# Mutating a minibinder against an archaeal HD/PDEase domain-containing protein

Target sequence: MISAEQALYILSEEGCSPEVIRHSLAVSRKSAEIARKISENGHDVDLELVKVGSILHDIGRSRTHGISHGVEGSRILRGRGLEELANFAERHLGAGITAEEAEKLNIPTKNYLPSSLEEKIVTYTDNLLRGDEVISLEEALEELRRELGPEHPSLKRFREIHEELRGLGGFQ

Starting binder sequence: NNDEEDRKAFVEYVMRILKKASKGKWSDEEARELAEEIVAILKDFYGDFSSMSKNELEKLLNQ

Predicted complex (target, then binder):
Amino acid sequence: MISAEQALYILSEEGCSPEVIRHSLAVSRKSAEIARKISENGHDVDLELVKVGSILHDIGRSRTHGISHGVEGSRILRGRGLEELANFAERHLGAGITAEEAEKLNIPTKNYLPSSLEEKIVTYTDNLLRGDEVISLEEALEELRRELGPEHPSLKRFREIHEELRGLGGFQ
Amino acid sequence: NNDEEDRKAFVEYVMRILKKASKGKWSDEEARELAEEIVAILKDFYGDFSSMSKNELEKLLNQ
Repeated sequence: MISAEQALYILSEEGCSPEVIRHSLAVSRKSAEIARKISENGHDVDLELVKVGSILHDIGRSRTHGISHGVEGSRILRGRGLEELANFAERHLGAGITAEEAEKLNIPTKNYLPSSLEEKIVTYTDNLLRGDEVISLEEALEELRRELGPEHPSLKRFREIHEELRGLGGFQ
Repeated sequence: NNDEEDRKAFVEYVMRILKKASKGKWSDEEARELAEEIVAILKDFYGDFSSMSKNELEKLLNQ
């Protein structure tokens, strides 16, 4: 797997703005903190994968700031032979996107739900960042509710990821 | 002190990486500010700057 330094180089080389890089670093710092706590609580988690995957999760913002930035980021990373890291880009929007939701959003119809613990940590943490500022769970839920509506399935998915990470000791 | 001199040297390495990677799009001030944040996060991740991190940056500069 590439190093964190190589990931930062790639992020810059693809033309991400300083603001995107700063956001990605903030997500990586918080994700690594959560992963470290889970590891200290006795659970297997790949800390390096969390650090590097989070640095690269928004690389598609070099192409677009719209809903397809996850898909665009995945394309960039797969084109570089970084398939495992590409999952961090395409599975990070909201608390993931089902194939049905993807169809309605006019992105390629497939499942974009985070599946690994590392992917869940990064996706969860991305929702706790407003730019490079960490916000509370309550603030994150309110922003998701406002953006997606109170009945949107992503709210339930986000809460479920929160409870999974809490049960593993991610917030102790 | 040695820690501050090492930190400054690492910031300069990261600045050169960022300017090379961005193909000169960023001003020196923008590159320095971001390099400072990057160095701080790398220190959080790995403690004191390892010879491996320095070696990785040198490889990227020589690409």

All structures and outcomes here come from computational prediction rather than measurement, and real binding may differ.

## Q63H

Q: Is the Q63H mutant worth pursuing for binding?

A: No, it is predicted to bind worse than the starting design. The binder's terminal Q63 grazes target Y9, while histidine finds no lasting contact. So faint a contact hardly explains the drop.

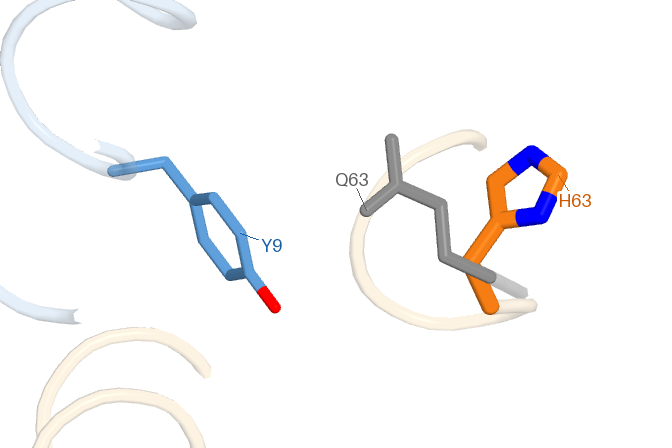
Q63H near target Y9, with the old side chain gray, the new one orange and target residues blue. In every panel, a dashed line is a polar contact in that particular model; the text follows the consensus of the predictions, so the two can differ.

## A21W and E30R

Q: What is the effect of A21W with E30R on binding?

A: Negative, and strongly so, in the prediction. Binder A21, in helix 1, nestles against target Y9, S12 and E13, while E30, in helix 2, has no stable contact. The mutant cannot be placed on the target with confidence. Tryptophan probably overfills alanine's space, though the charge reversal may contribute.

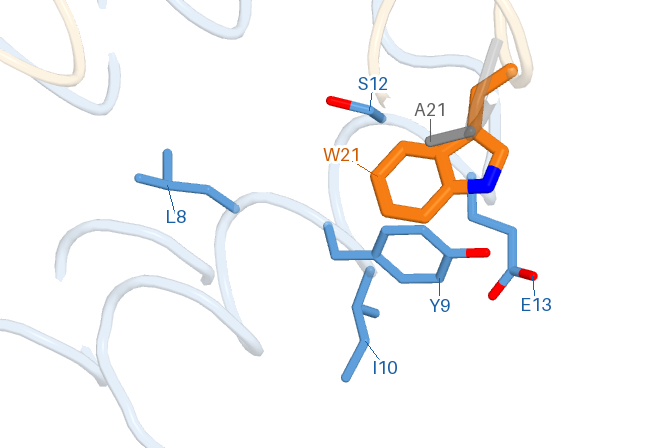
A21W laid onto the earlier design's pose, beside target L8, Y9, I10, S12 and E13.

## A40D

Q: How does A40D change affinity for the target?

A: It probably leaves it unchanged, by prediction. Alanine and aspartate at this binder helix 2 position both just brush target R29. Despite the opposite charges, no salt bridge forms.

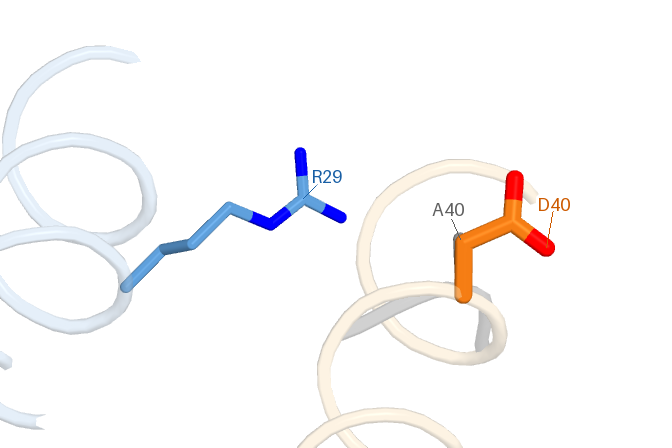
A40D beside target R29.

## E56D and Q63L

Q: Where does the E56D and Q63L mutant land relative to the current lead?

A: Below it in predicted binding, so the starting design stays ahead. Binder E56, in helix 3, skims target S3, E5 and Q6, and Q63 skims target Y9. Neither replacement keeps a steady contact. Aspartate's shorter reach may matter, but the mutations cannot be judged separately.

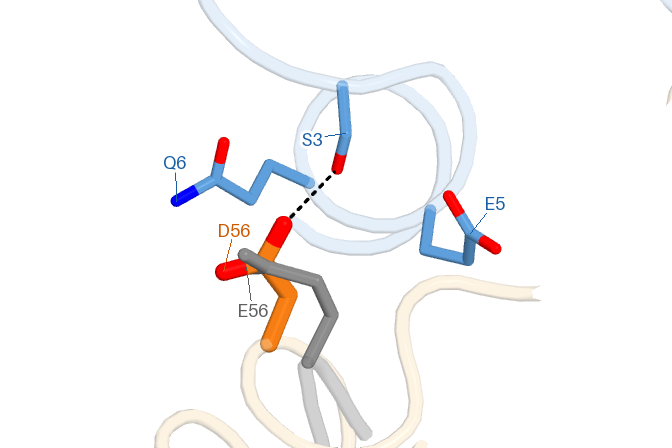
E56D near target S3, E5 and Q6.

## I41V

Q: In your view, is I41V a gain or a loss for binding?

A: Seemingly a gain, as modelled, and this mutant becomes the current lead. Both side chains rest on target L25 from binder helix 2. Valine is one carbon smaller and may let the helices settle together more comfortably, though the unchanged contact does not show why it helps.

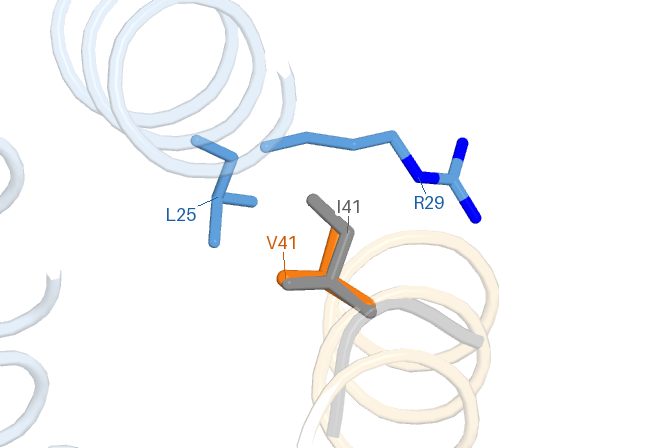
I41V beside target L25 and R29.

## G24N

Q: Is the G24N mutant worth pursuing?

A: Not for binding, which is predicted to stay about the same. Position 24 lies in the binder loop after helix 1, where neither glycine nor asparagine engages the target.

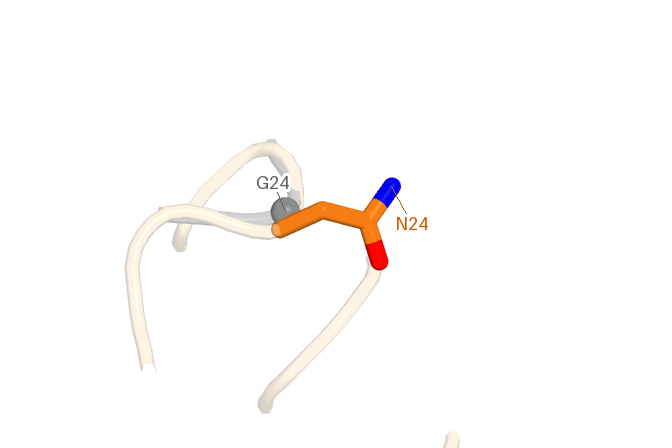
G24N, with no target residue close enough to be drawn.

## L42Y

Q: What does L42Y do to binding?

A: Negative is the prediction. Leucine in binder helix 2 lies against target E5. Tyrosine touches target A4 and E5 and hydrogen bonds to their backbone. The added contacts may not repay the cost of fitting a larger ring and polar hydroxyl here.

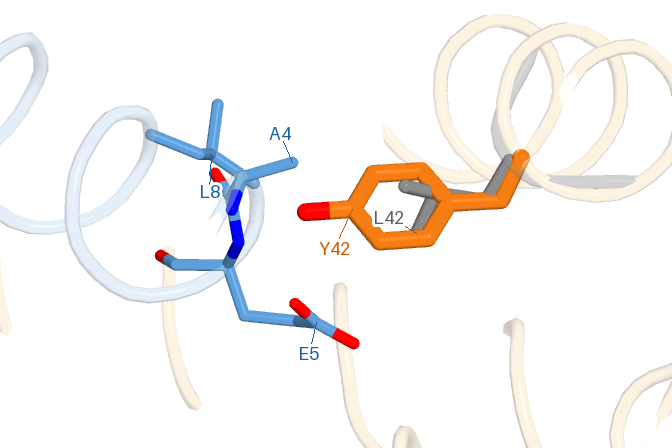
L42Y beside target A4, E5 and L8.

## D44G and Y46M

Q: How do D44G and Y46M together change affinity?

A: They are predicted to lower it sharply. In binder helix 2, D44 forms a salt bridge with target R29, and Y46 leans on and hydrogen bonds to target E48. Glycine loses the bridge and may loosen the helix, while methionine only grazes target E5. Binder E56 gains packing and a hydrogen bond with target Q6, apparently too little to compensate. Either mutation could drive the loss.

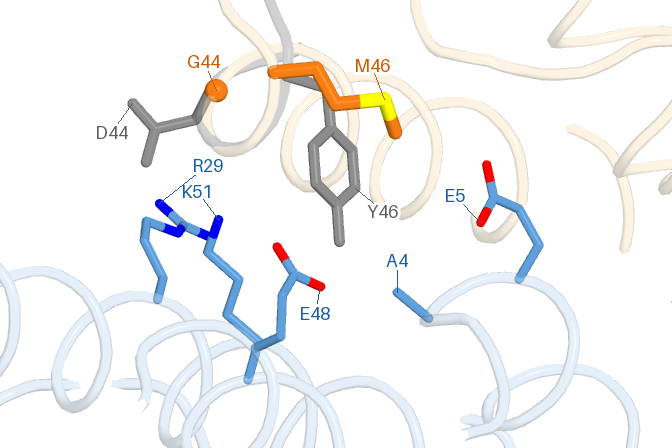
D44G and Y46M with target A4, E5, R29, E48 and K51.

## K20W

Q: Where does K20W land relative to the current lead?

A: Below it, going by computed binding. Lysine in binder helix 1 hardly reaches target Y9, whereas tryptophan presses against it. However, binder D44 loses its salt bridge to target R29, and binder L60 leaves target E5. The large ring may buy local contact by shifting the whole binder.

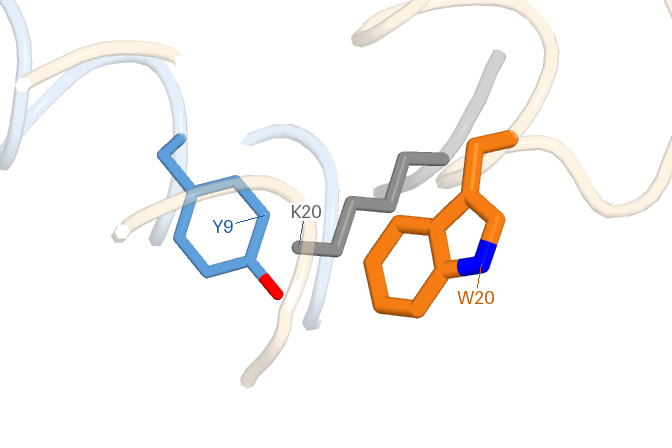
K20W beside target Y9.

## E56R

Q: Would you call E56R a gain or a loss for binding?

A: Seemingly neither; the prediction is a wash, and the current lead stays. In that lead, binder E56 hydrogen bonds to target S3 and rests against target S3 and E5. Arginine trades these contacts for a salt bridge with E5, while binder Y46 moves its packing and hydrogen bond from target E48 to E5. The gains and losses may simply balance.

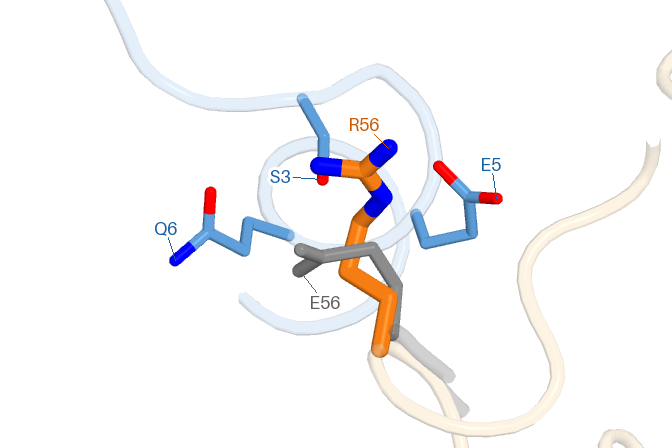
E56R near target S3, E5 and Q6.

## I17V and W26F

Q: Is the I17V and W26F mutant worth pursuing for binding?

A: Yes, it is predicted to bind better and becomes the current lead, retaining I41V. Binder position 17, in helix 1, still meets target Y9, and loop position 26 still covers target P18 and I21. Smaller hydrophobic side chains keep the same partners, perhaps with less crowding. Which mutation helps is unresolved.

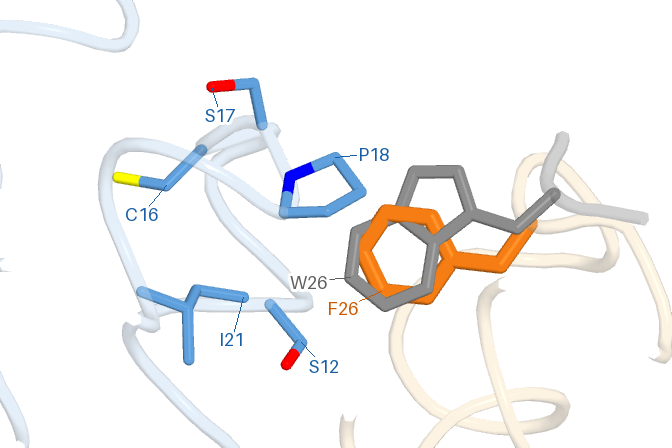
W26F beside target S12, C16, S17, P18 and I21.

## L18Y

Q: What is the effect of L18Y on binding?

A: Negative, as computed. Leucine in binder helix 1 just reaches target S12. Tyrosine lies against target L8 and Y9 and hydrogen bonds to the backbone of target E5. Meanwhile binder L34 and I38 lose target P18 and L25, respectively, and binder E37 loses its salt bridge to target R22. The ring seems to wedge helix 2 away.

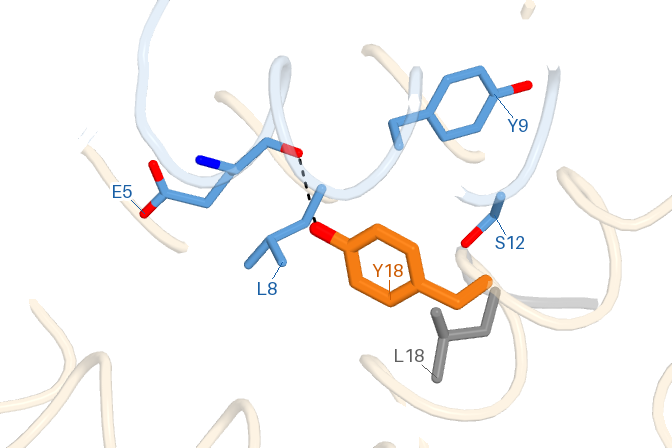
L18Y among target E5, L8, Y9 and S12.

## S22Y

Q: How does S22Y change affinity for the target?

A: It is expected to lower it greatly. Serine in binder helix 1 lightly touches target S12. Tyrosine reaches target S12 and C16, hydrogen bonding to the C16 backbone, and binder Y46 picks up target A4. But binder A21 loses target Y9, binder F26 loses target I21, and binder E30 loses target P18, suggesting that the bulk displaces its neighbors.

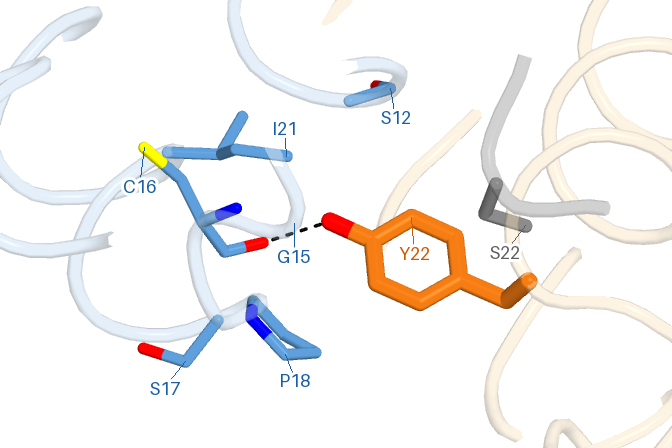
S22Y near target S12, G15, C16, S17, P18 and I21.

## E56R with V17 and F26 present

Q: Where does E56R land relative to the current lead, which now carries I17V and W26F?

A: Above it in predicted binding, so it is carried forward. Arginine again gives up the hydrogen bond to target S3 and forms a salt bridge with target E5, but now keeps the packing against both. Binder Y46 again switches from target E48 to E5, and binder F45 exchanges target R29 for A4. A positive charge suits the acidic E5, yet the earlier tie suggests that the benefit depends on how the rest of the binder sits.

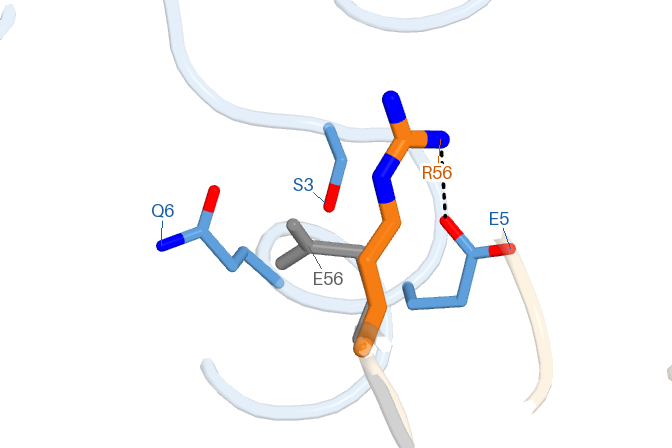
E56R beside target S3, E5 and Q6.

## L57F

Q: Is L57F a gain or a loss for binding, in your view?

A: Seemingly a loss, as modelled. Both side chains contact target E5 from binder helix 3. With phenylalanine, however, binder Y46 returns from target E5 to E48, and binder F45 from target A4 to R29. The ring may crowd the arrangement around E5.

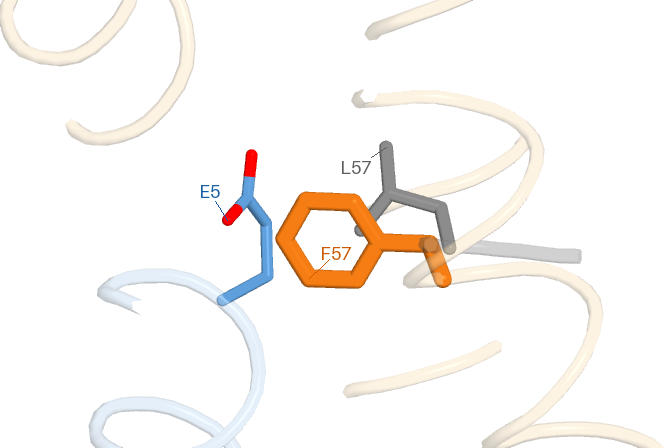
L57F beside target E5.

## N2T and S22T

Q: Is the N2T and S22T mutant worth pursuing?

A: Not for binding; the predicted result is about level. Binder position 2 stays clear of the target either way. Threonine at 22 sits more fully against target S12, and binder A21 gains target E13. This site appears to accept an extra methyl group, though the pair brings no net benefit.

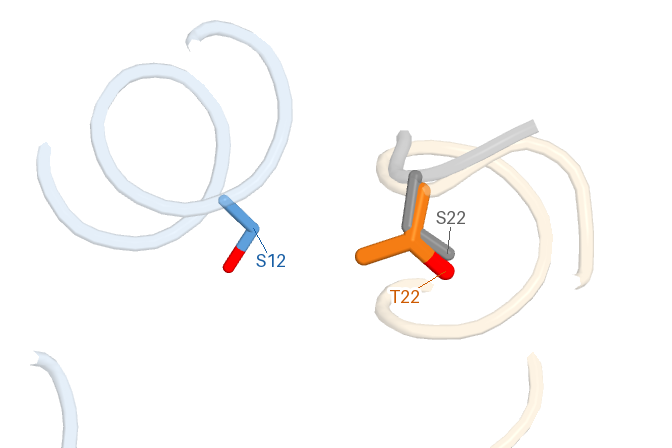
S22T beside target S12.

## L34W

Q: What is the effect of L34W on binding?

A: Negative, by a wide predicted margin. Leucine in binder helix 2 fits against the hydrophobic target P18 and I21. With tryptophan, no reliable bound arrangement emerges, probably because the side chain is too large for this spot.

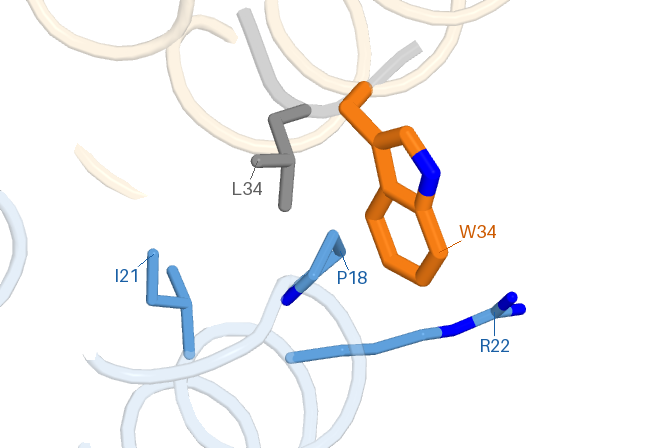
L34W beside target P18, I21 and R22.

## A9L and Y46H

Q: How do A9L and Y46H together change affinity?

A: They probably leave it unchanged, by prediction, and are not kept. Binder position 9, in helix 1, has no steady target contact before or after. Histidine at 46 preserves tyrosine's hydrogen bond to target E5 but not its packing, and the backbone of binder F45 gains a hydrogen bond to target K51. A polar ring may be enough here.

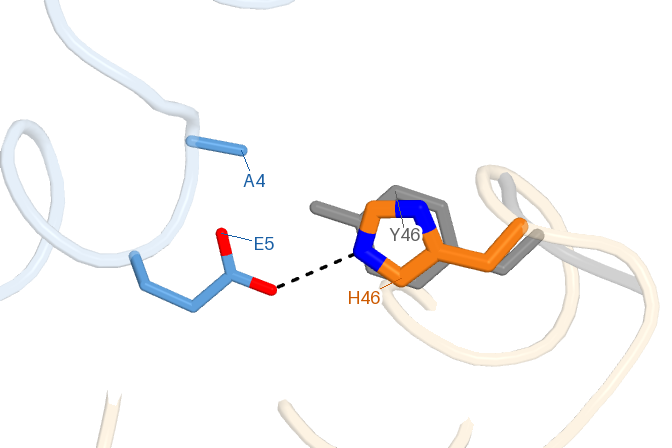
Y46H beside target A4 and E5.

## The final design

The best design overall carries I17V, W26F, I41V and E56R. It is predicted to bind far better than the start, with a confidently modelled interface.

Final binder sequence: NNDEEDRKAFVEYVMRVLKKASKGKFSDEEARELAEEIVAVLKDFYGDFSSMSKNRLEKLLNQ

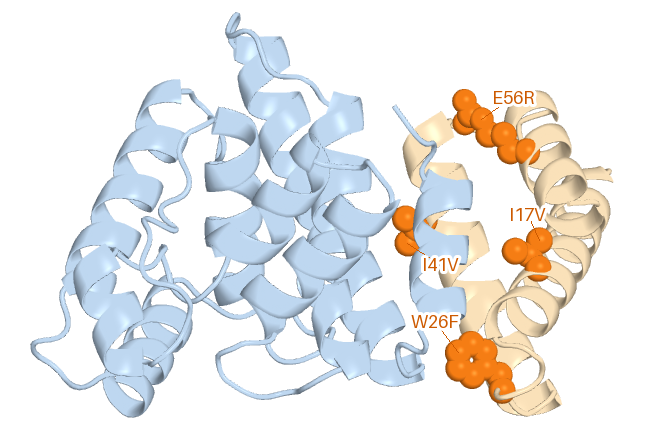
The whole final complex, with the target pale blue, the binder pale orange and side chains that differ from the start as orange spheres.

## What this target wants from a binder

The predictions favor compact hydrophobic side chains against the target's helices. Binder V17 and the small A21 meet target Y9, binder F26 and L34 cover target P18 and I21, and binder I38 and V41 meet target L25. Binder F45 supplies a ring against target A4, S28, A32 and K51.

Complementary charges flank this packing in the model. Binder E33 and E37 pair with target R22, although E37 also sits near the like-charged target D132, and binder D44 pairs with target R29. Target E5 is a hub, with a salt bridge from binder R56, hydrogen bonds from binder Y46 and S53, and packing from binder L42, L57 and L60.

The predictions disfavor larger aromatic side chains at binder positions 18, 20, 22, 34, 42 and 57, and probably 21, as well as removing the polar groups at 44 and 46 together. They reward a close fit that preserves the existing interface over extra contacts at any one position.